# Fitting a nanobody to a helical face of ClpS

The site on bacterial ClpS, the adapter protein of the ATP-dependent Clp protease, posed a problem of mixed chemistry. Its helices carry methionine, isoleucine, valine and leucine side chains interspersed with glutamates, a lysine and a histidine. A binder had to cover the greasy parts without stranding polar groups away from water.

Target sequence: MAVLLHNDDYTTMEFVIEVLIRFFKRTPEESVKIMLSVHERGSGVAGVYPAEIAETKVSQVMDYAKASGFPLRATTEPA

Starting nanobody: QVQLQESGGGLVQAGGSLRLSCAASGSIRSSDAMTWYRQAPGKQREWVATMLSPTSLYYASSVEGRFTLSRDNAKNTVYLQMNSLKPEDTAVYYCNLFRRRRSYWGQGTQVTVSS

Modelled complex:
Amino acid sequence: MAVLLHNDDYTTMEFVIEVLIRFFKRTPEESVKIMLSVHERGSGVAGVYPAEIAETKVSQVMDYAKASGFPLRATTEPA
Amino acid sequence: QVQLQESGGGLVQAGGSLRLSCAASGSIRSSDAMTWYRQAPGKQREWVATMLSPTSLYYASSVEGRFTLSRDNAKNTVYLQMNSLKPEDTAVYYCNLFRRRRSYWGQGTQVTVSS
């Protein structure tokens, strides 16, 4: 299962990078590349996990974004 | 529409330094991402460094500790200070400004590092 992050007009680039590092254990380099892809393409793959782990990652991101005041959305799709 | 012009490339011996400049035709906004890429002959374009703000700076592992981003807002210019240059740093260096889902590219500046 791939976890996708979706672009919106209110979530900052820095917050997307923080999410990728914190929840997806991406390096700073990977995080910048993924963040730019989200902004250019409308969405980007944050990581690929077994279904249960992917669902947990989505919940963690959505809760963290809401608590931080951002409308960032995460979803899963078959990888 | 934003136009970017790179400058400061050239030939330098290994261990030397160069400072690249990327001048924008208009103001660089706090929401802009300023990125340097490079492309060596026969290779894919490689990410080098990104500035999201004066305090949000990101570098490729191959250049971290040797390259430094900075900017001069009065001149609408971002700089890439390149120290301790190696032959593998030889490439055309491109500046990119990303604003609101759009990328703007410069034409590139050649950097050649001789051993």
């Amino acid at each position: 299962m791939a976890v996708l992050l979706h672009n919106d007009d209110y979530t900052t680039m820095e917050f997307v990078i923080e999410v990728l590092i914190r929840f997806f254990k991406r390096t700073p380099e990977e995080s910048v590349k993924i963040m730019l892809s989200v902004h250019e393409r409308g969405s980007g793959v944050a990581g690929v996990y077994p279904a249960e782990i992917a669902e947990t990652k989505v919940s963690q991101v959505m809760d963290y974004a809401k608590a931080s005041g951002f409308p960032l959305r995460a979803t899963t799709e078959p990888a | 529409q934003v136009q970017l012009q790179e400058s400061g490339g050239g030939l330098v011996q290994a261990g030397g330094s160069l400072r690249l400049s990327c001048a924008a035709s208009g103001s660089i906004r706090s929401s802009d991402a300023m990125t340097w890429y490079r492309q060596a002959p026969g290779k894919q374009r490689e990410w080098v460094a990104t500035m999201l703000s004066p305090t949000s700076l990101y570098y490729a592992s191959s250049v971290e500790g040797r390259f430094t981003l900075s900017r001069d807002n009065a001149k609408n210019t971002v700089y890439l200070q390149m120290n301790s240059l190696k032959p593998e740093d030889t490439a055309v260096y491109y500046c990119n400004l990303f604003r609101r889902r759009r990328s703007y590219w410069g034409q590139g500046t050649q950097v050649t590092v001789s051993s």

All structures and outcomes here were computed, and none was measured. Numbering runs sequentially along each chain rather than by an antibody scheme, and every mutation is in the nanobody.

In the starting model, binder A33 in CDR1 rested on target M13, and framework W47 lay against target E29, V32 and K33. CDR2 supplied T50, L52 and Y58, while CDR3 placed F98 against target M13, L36, H39 and E40. Each mutant was built on the running best and compared with it.

## S53H/Y58V/R100K/S103R

This mutant scored below the starting design and gave no reliable pose. Binder Y58 had covered target I17 and V32, whereas the other replaced residues made little or no contact. Trading the ring for a short valine was therefore the likeliest cause, though it was not isolated.

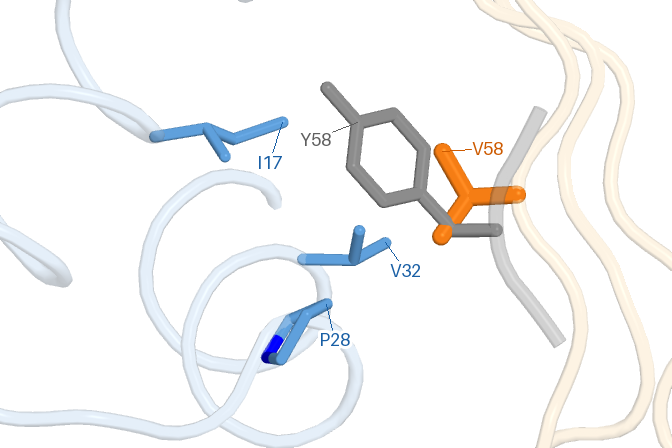
Y58V near target I17, P28 and V32, with the old side chain in gray, the new one in orange and target residues in blue. In every panel, a dashed line is a polar contact in that particular model; a bond that most other predictions lack is treated as absent in the text.

## S53N/S56L

Computed binding was essentially unchanged, and the starting design stayed. Both CDR2 serines had only grazed target E14. The asparagine formed a hydrogen bond to it, the leucine remained peripheral, and binder L52 lost contact with target M35. A hydrogen bond at an exposed edge may gain little over one to water.

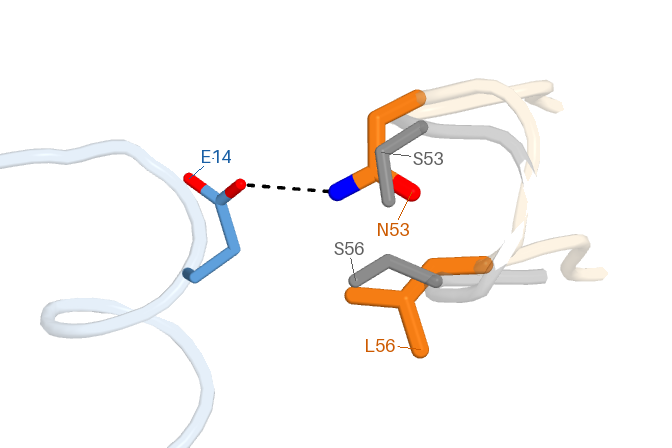
S53N and S56L beside target E14.

## L52V/F98Y/R100K/R101S

This combination outperformed the start in silico and became the running best. The shorter V52 kept target E14 but lost M13 and M35, while Y98 kept target L36 and H39 but lost M13 and E40.

The gains were polar. Binder K100 made a backbone hydrogen bond with target H39, S101 bonded to target N7 where arginine had only brushed the surface, and the unchanged S53 bonded to target E14. These may have outweighed the lost packing, but no single mutation could be credited.

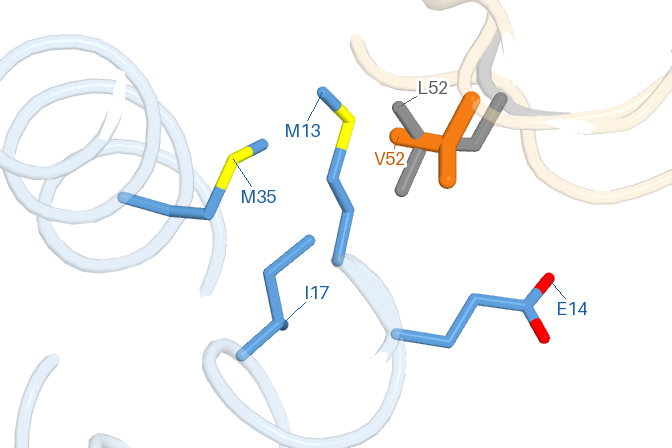
L52V among target M13, E14, I17 and M35.

## V52R/Y98H/R102L

These mutations were predicted to destabilize the complex severely, and no dependable pose emerged. Arginine put a long, charged chain beside the target's methionines, and histidine offered target L36 a smaller, more polar ring. Binder R102 had made a backbone hydrogen bond with target H39, which leucine could in principle retain, so the first two looked more suspect.

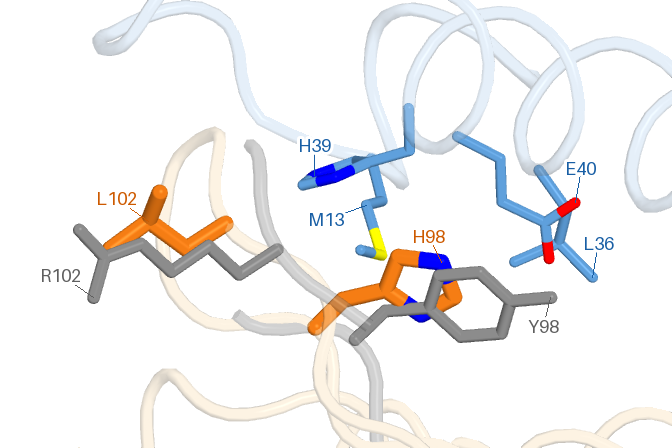
Y98H and R102L near target M13, L36, H39 and E40.

## Y59V/Y98Q

Computed binding rose sharply, and both mutations were carried forward. Binder Y59 had skimmed target E29, and valine made no lasting contact. Q98 gave up target L36, kept H39 and reached M13. A flexible, neutral amide plausibly suited this boundary between greasy and polar surface better than a rigid ring, although an indirect contribution from V59 remained possible.

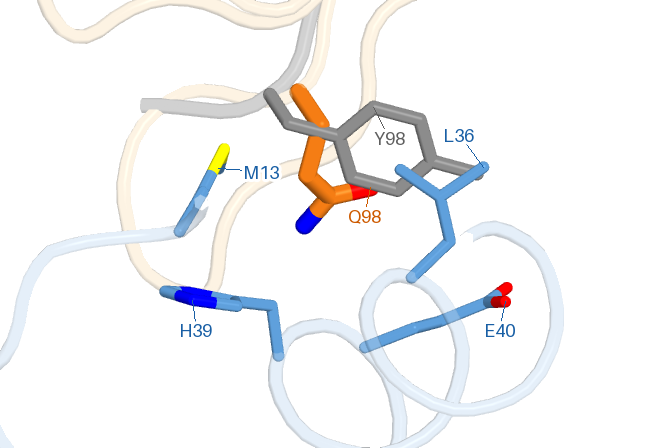
Y98Q with target M13, L36, H39 and E40.

## S31D/V52L/L57K

This mutant scored above the running best and replaced it. The contacts did not explain why. Binder position 31 still only grazed target M13, and position 57 stayed off the target. The restored L52 packed against target M13 and E14, as valine had by then also done, though its extra carbon may have filled the space better.

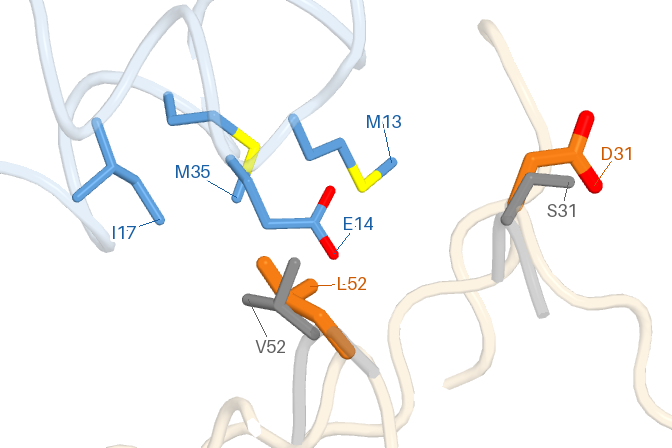
V52L and S31D near target M13, E14, I17 and M35.

## T50V/Y58T/K100N

Computed binding fell steeply, leaving no trustworthy pose. Binder Y58 had spanned target I17, P28 and V32, a patch that threonine was probably too short to cover. T50, which sat on target V32, lost its hydroxyl, and replacing K100 may have disturbed the backbone bond with target H39.

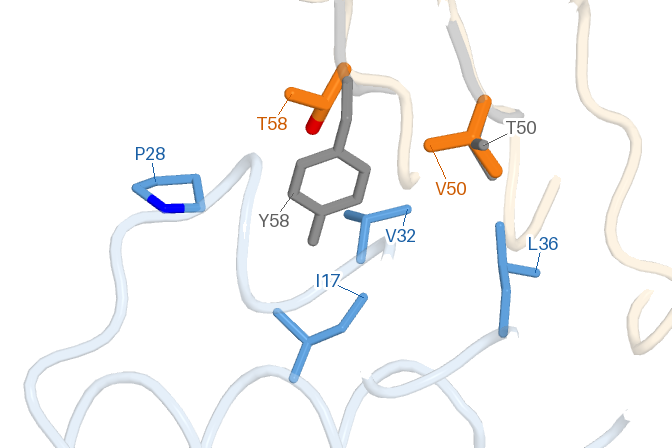
Y58T and T50V laid onto the earlier design's pose, near target I17, P28, V32 and L36.

## A33Q/S56R/Y58W

This set was expected to hurt badly, and the model could not place the nanobody with confidence. Glutamine lengthened the small side chain facing target M13, and tryptophan enlarged the ring over target I17, P28 and V32. Either could have crowded the interface, while R56 occupied a more peripheral position near target E14.

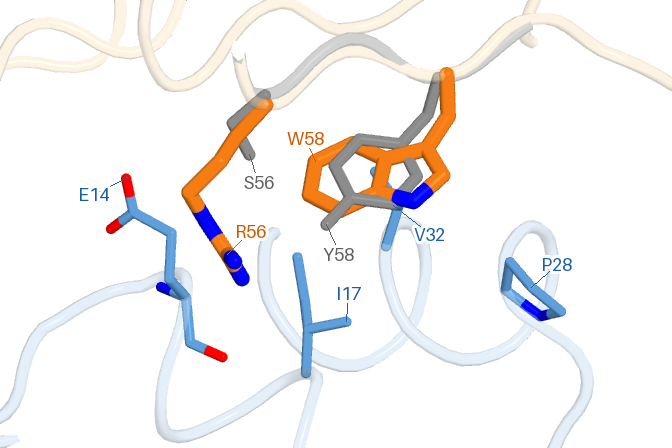
Y58W and S56R laid onto the earlier design's pose, near target E14, I17, P28 and V32.

## L52R/S53T/S101E/S103R

The mutant underperformed by a wide margin in silico, with no settled pose. Binder S53 and S103 had no lasting contacts to lose in the running best. Arginine at 52 could in principle have paired with target E14, but it replaced a leucine that also packed on target M13. E101 may additionally have been repelled by target E40.

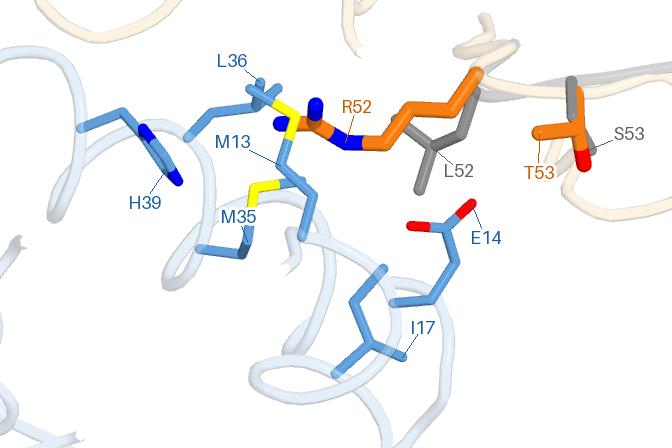
L52R and S53T laid onto the earlier design's pose, near target M13, E14, I17, M35, L36 and H39.

## T50N/L52Y/S103H

This mutant scored far below the running best, and its pose was uncertain. Asparagine brought a polar amide to the spot facing target V32, while tyrosine put a broad ring where leucine had fitted against target M13 and E14. Either seemed a likelier cause than H103, at a position without steady contact.

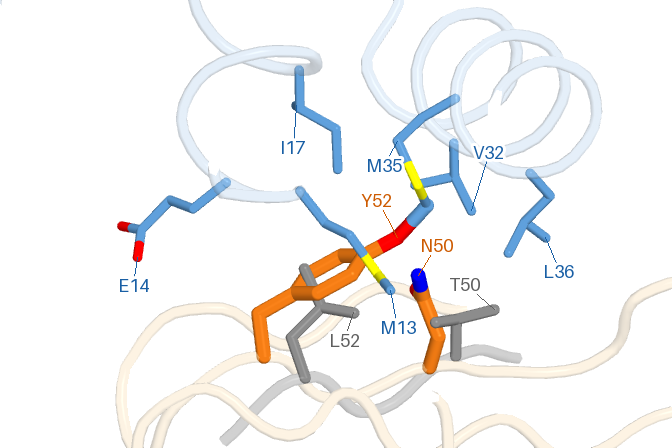
L52Y and T50N near target M13, E14, I17, V32, M35 and L36.

## A33F/L52H/Q98H

A large destabilization was predicted, again without a credible pose. Rings replaced both binder residues that packed on target M13, A33 and L52, as well as the glutamine lying against target H39 and E40. Crowding was a reasonable explanation, but the individual effects could not be separated.

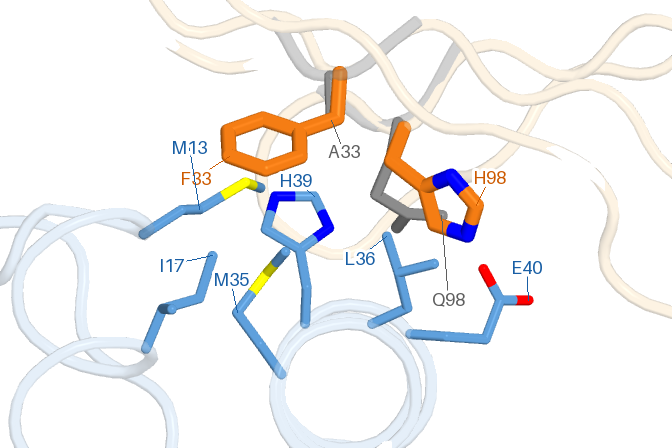
Q98H and A33F near target M13, I17, M35, L36, H39 and E40.

## A33G/T35L/T50L/S53I

Computed binding dropped heavily, although a pose survived. Glycine nearly lost contact with target M13, L50 stayed on target V32, and I53 made no steady contact. Binder L35 and W47 gained packing on target L36, and binder S56 and S61 gained hydrogen bonds to target E14 and E29, respectively. These additions did not explain the decline, which may have reflected the missing alanine methyl or strain from the larger leucines.

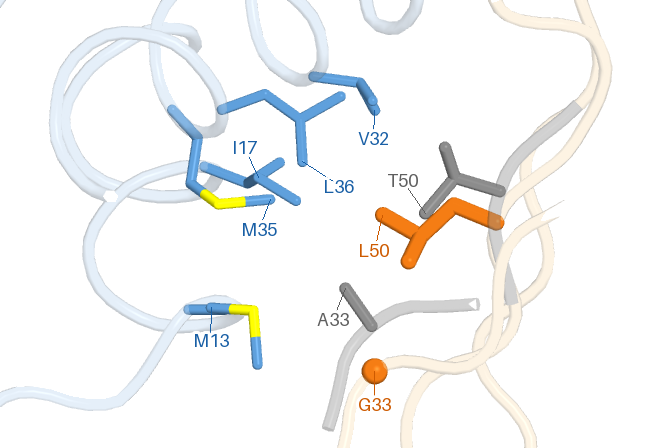
T50L and A33G near target M13, I17, V32, M35 and L36.

## D31K/A33R

This CDR1 pair was expected to hurt greatly and yielded no reliable pose. Binder D31 had been marginal to the interface, whereas A33 lay directly on target M13. Forcing a long, charged arginine against that methionine was the more probable problem.

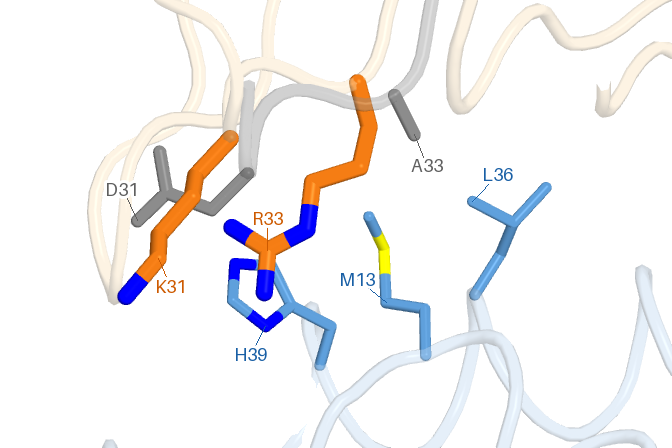
A33R and D31K near target M13, L36 and H39.

## D31S/K100R

These reversions scored level with the running best, which was retained. Serine grazed target M13 just as aspartate had. R100 only brushed target D9 and H39, without the backbone hydrogen bond seen with lysine. Unless the two changes offset each other, neither that bond nor the charge at binder position 31 was essential.

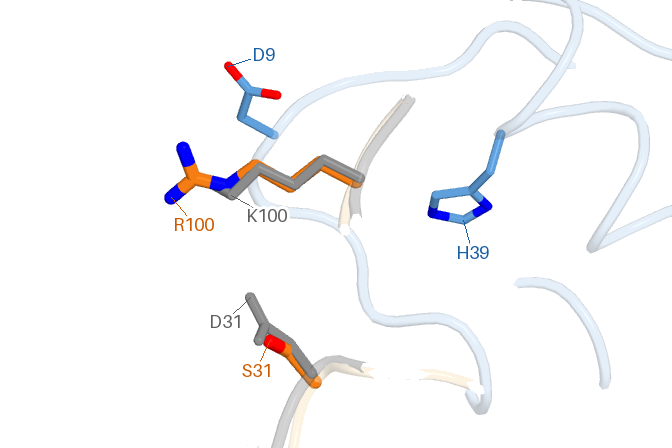
K100R and D31S near target D9 and H39.

## Y58H/S101D

Computed binding went down. Binder H58 kept target V32 but lost I17 and P28, showing directly how a smaller ring covered less of the patch. D101 remained loosely beside target N7 and H39, and binder S56 gained a hydrogen bond to target E14. Lost packing was the simplest explanation, though the new negative charge could have contributed.

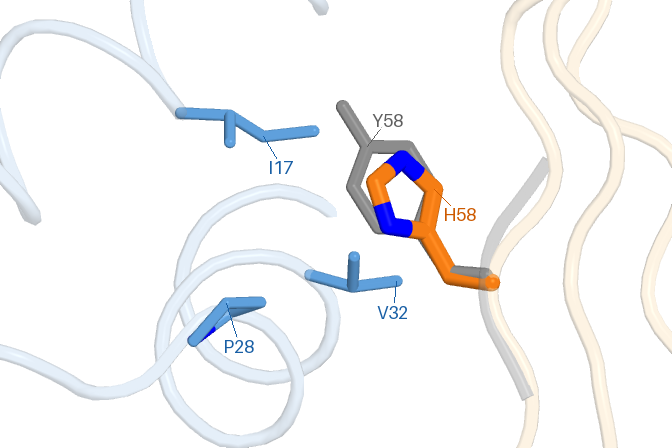
Y58H with target I17, P28 and V32.

## T50Y/S56L/Y58K/S101N

This combination underperformed severely in silico, and no convincing pose was found. Tyrosine added considerable bulk opposite target V32, while lysine replaced the ring covering target I17, P28 and V32 with a narrow, charged chain. L56 had appeared in an earlier neutral mutant and position 101 was peripheral, so suspicion fell on positions 50 and 58.

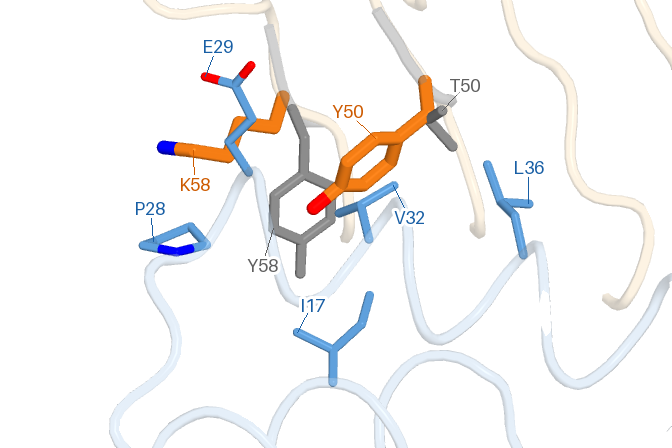
Y58K and T50Y laid onto the earlier design's pose, near target I17, P28, E29, V32 and L36.

## T35F/Q98Y/S101Q

The mutant scored below the running best, and the nanobody shifted on the target. F35 packed on target E29, V32 and K33, and Y98 moved to target K33 and L36, away from glutamine's partners H39 and E40. Q101 hydrogen-bonded to target E40 and R41, and binder Y37 to target E29.

In exchange, binder A33 left target M13, W47 left target V32 and K33, and D31 approached the like-charged target E40. The added bulk seemed to have displaced the existing interface instead of extending it.

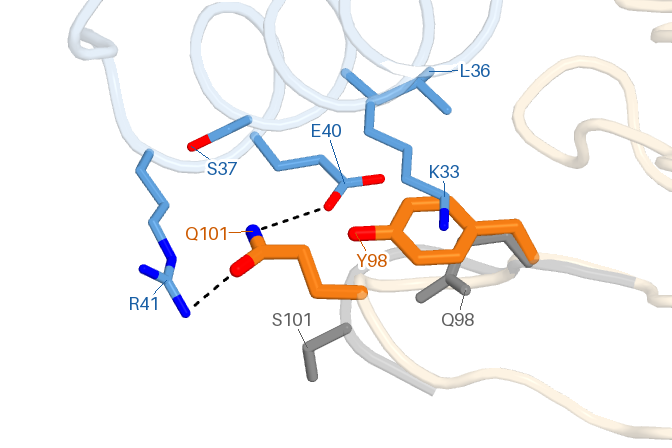
Q98Y and S101Q with the old binder laid onto the new pose, near target K33, L36, S37, E40 and R41.

## The resulting design

The best design overall came from the S31D/V52L/L57K step. It differed from the start by S31D/L57K/Y59V/F98Q/R100K/R101S and scored far above it, with a confidently modelled interface.

Final nanobody: QVQLQESGGGLVQAGGSLRLSCAASGSIRSDDAMTWYRQAPGKQREWVATMLSPTSKYVASSVEGRFTLSRDNAKNTVYLQMNSLKPEDTAVYYCNLQRKSRSYWGQGTQVTVSS

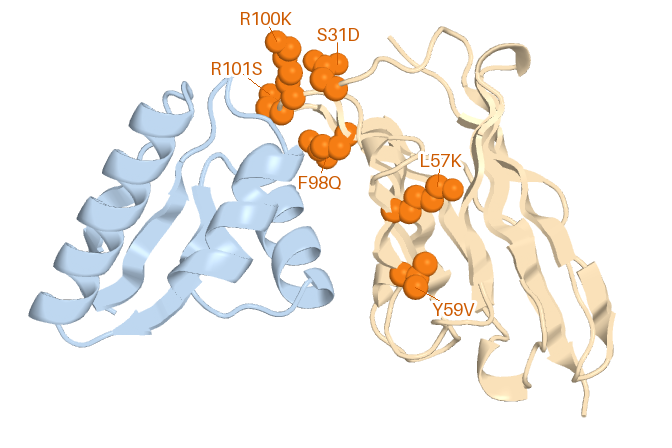
The whole final complex, with the target in pale blue, the binder in pale orange and side chains that differ from the start as orange spheres.

## What ClpS asked of a binder

The predictions favored a close-fitting, largely nonpolar core: alanine at binder position 33 on target M13, leucine or valine at 52 by target M13 and E14, threonine at 50 on target V32, and tyrosine at 58 across target I17, P28 and V32. Every mutant altering 33, 50 or 58 scored lower, although always alongside other mutations. Framework W47, never varied, covered target E29, V32 and K33.

At the polar edge, the predictions favored glutamine at binder position 98 against target H39 and E40. Backbone hydrogen bonds linked binder S61 to target E29 and binder K100 to target H39, though arginine appeared acceptable at 100.

The modelled results argued against bulk at binder positions 33, 35 and 50, arginine or rings at 52, histidine at 98, and replacing Y58. Extra peripheral hydrogen bonds did not make up for a disturbed core.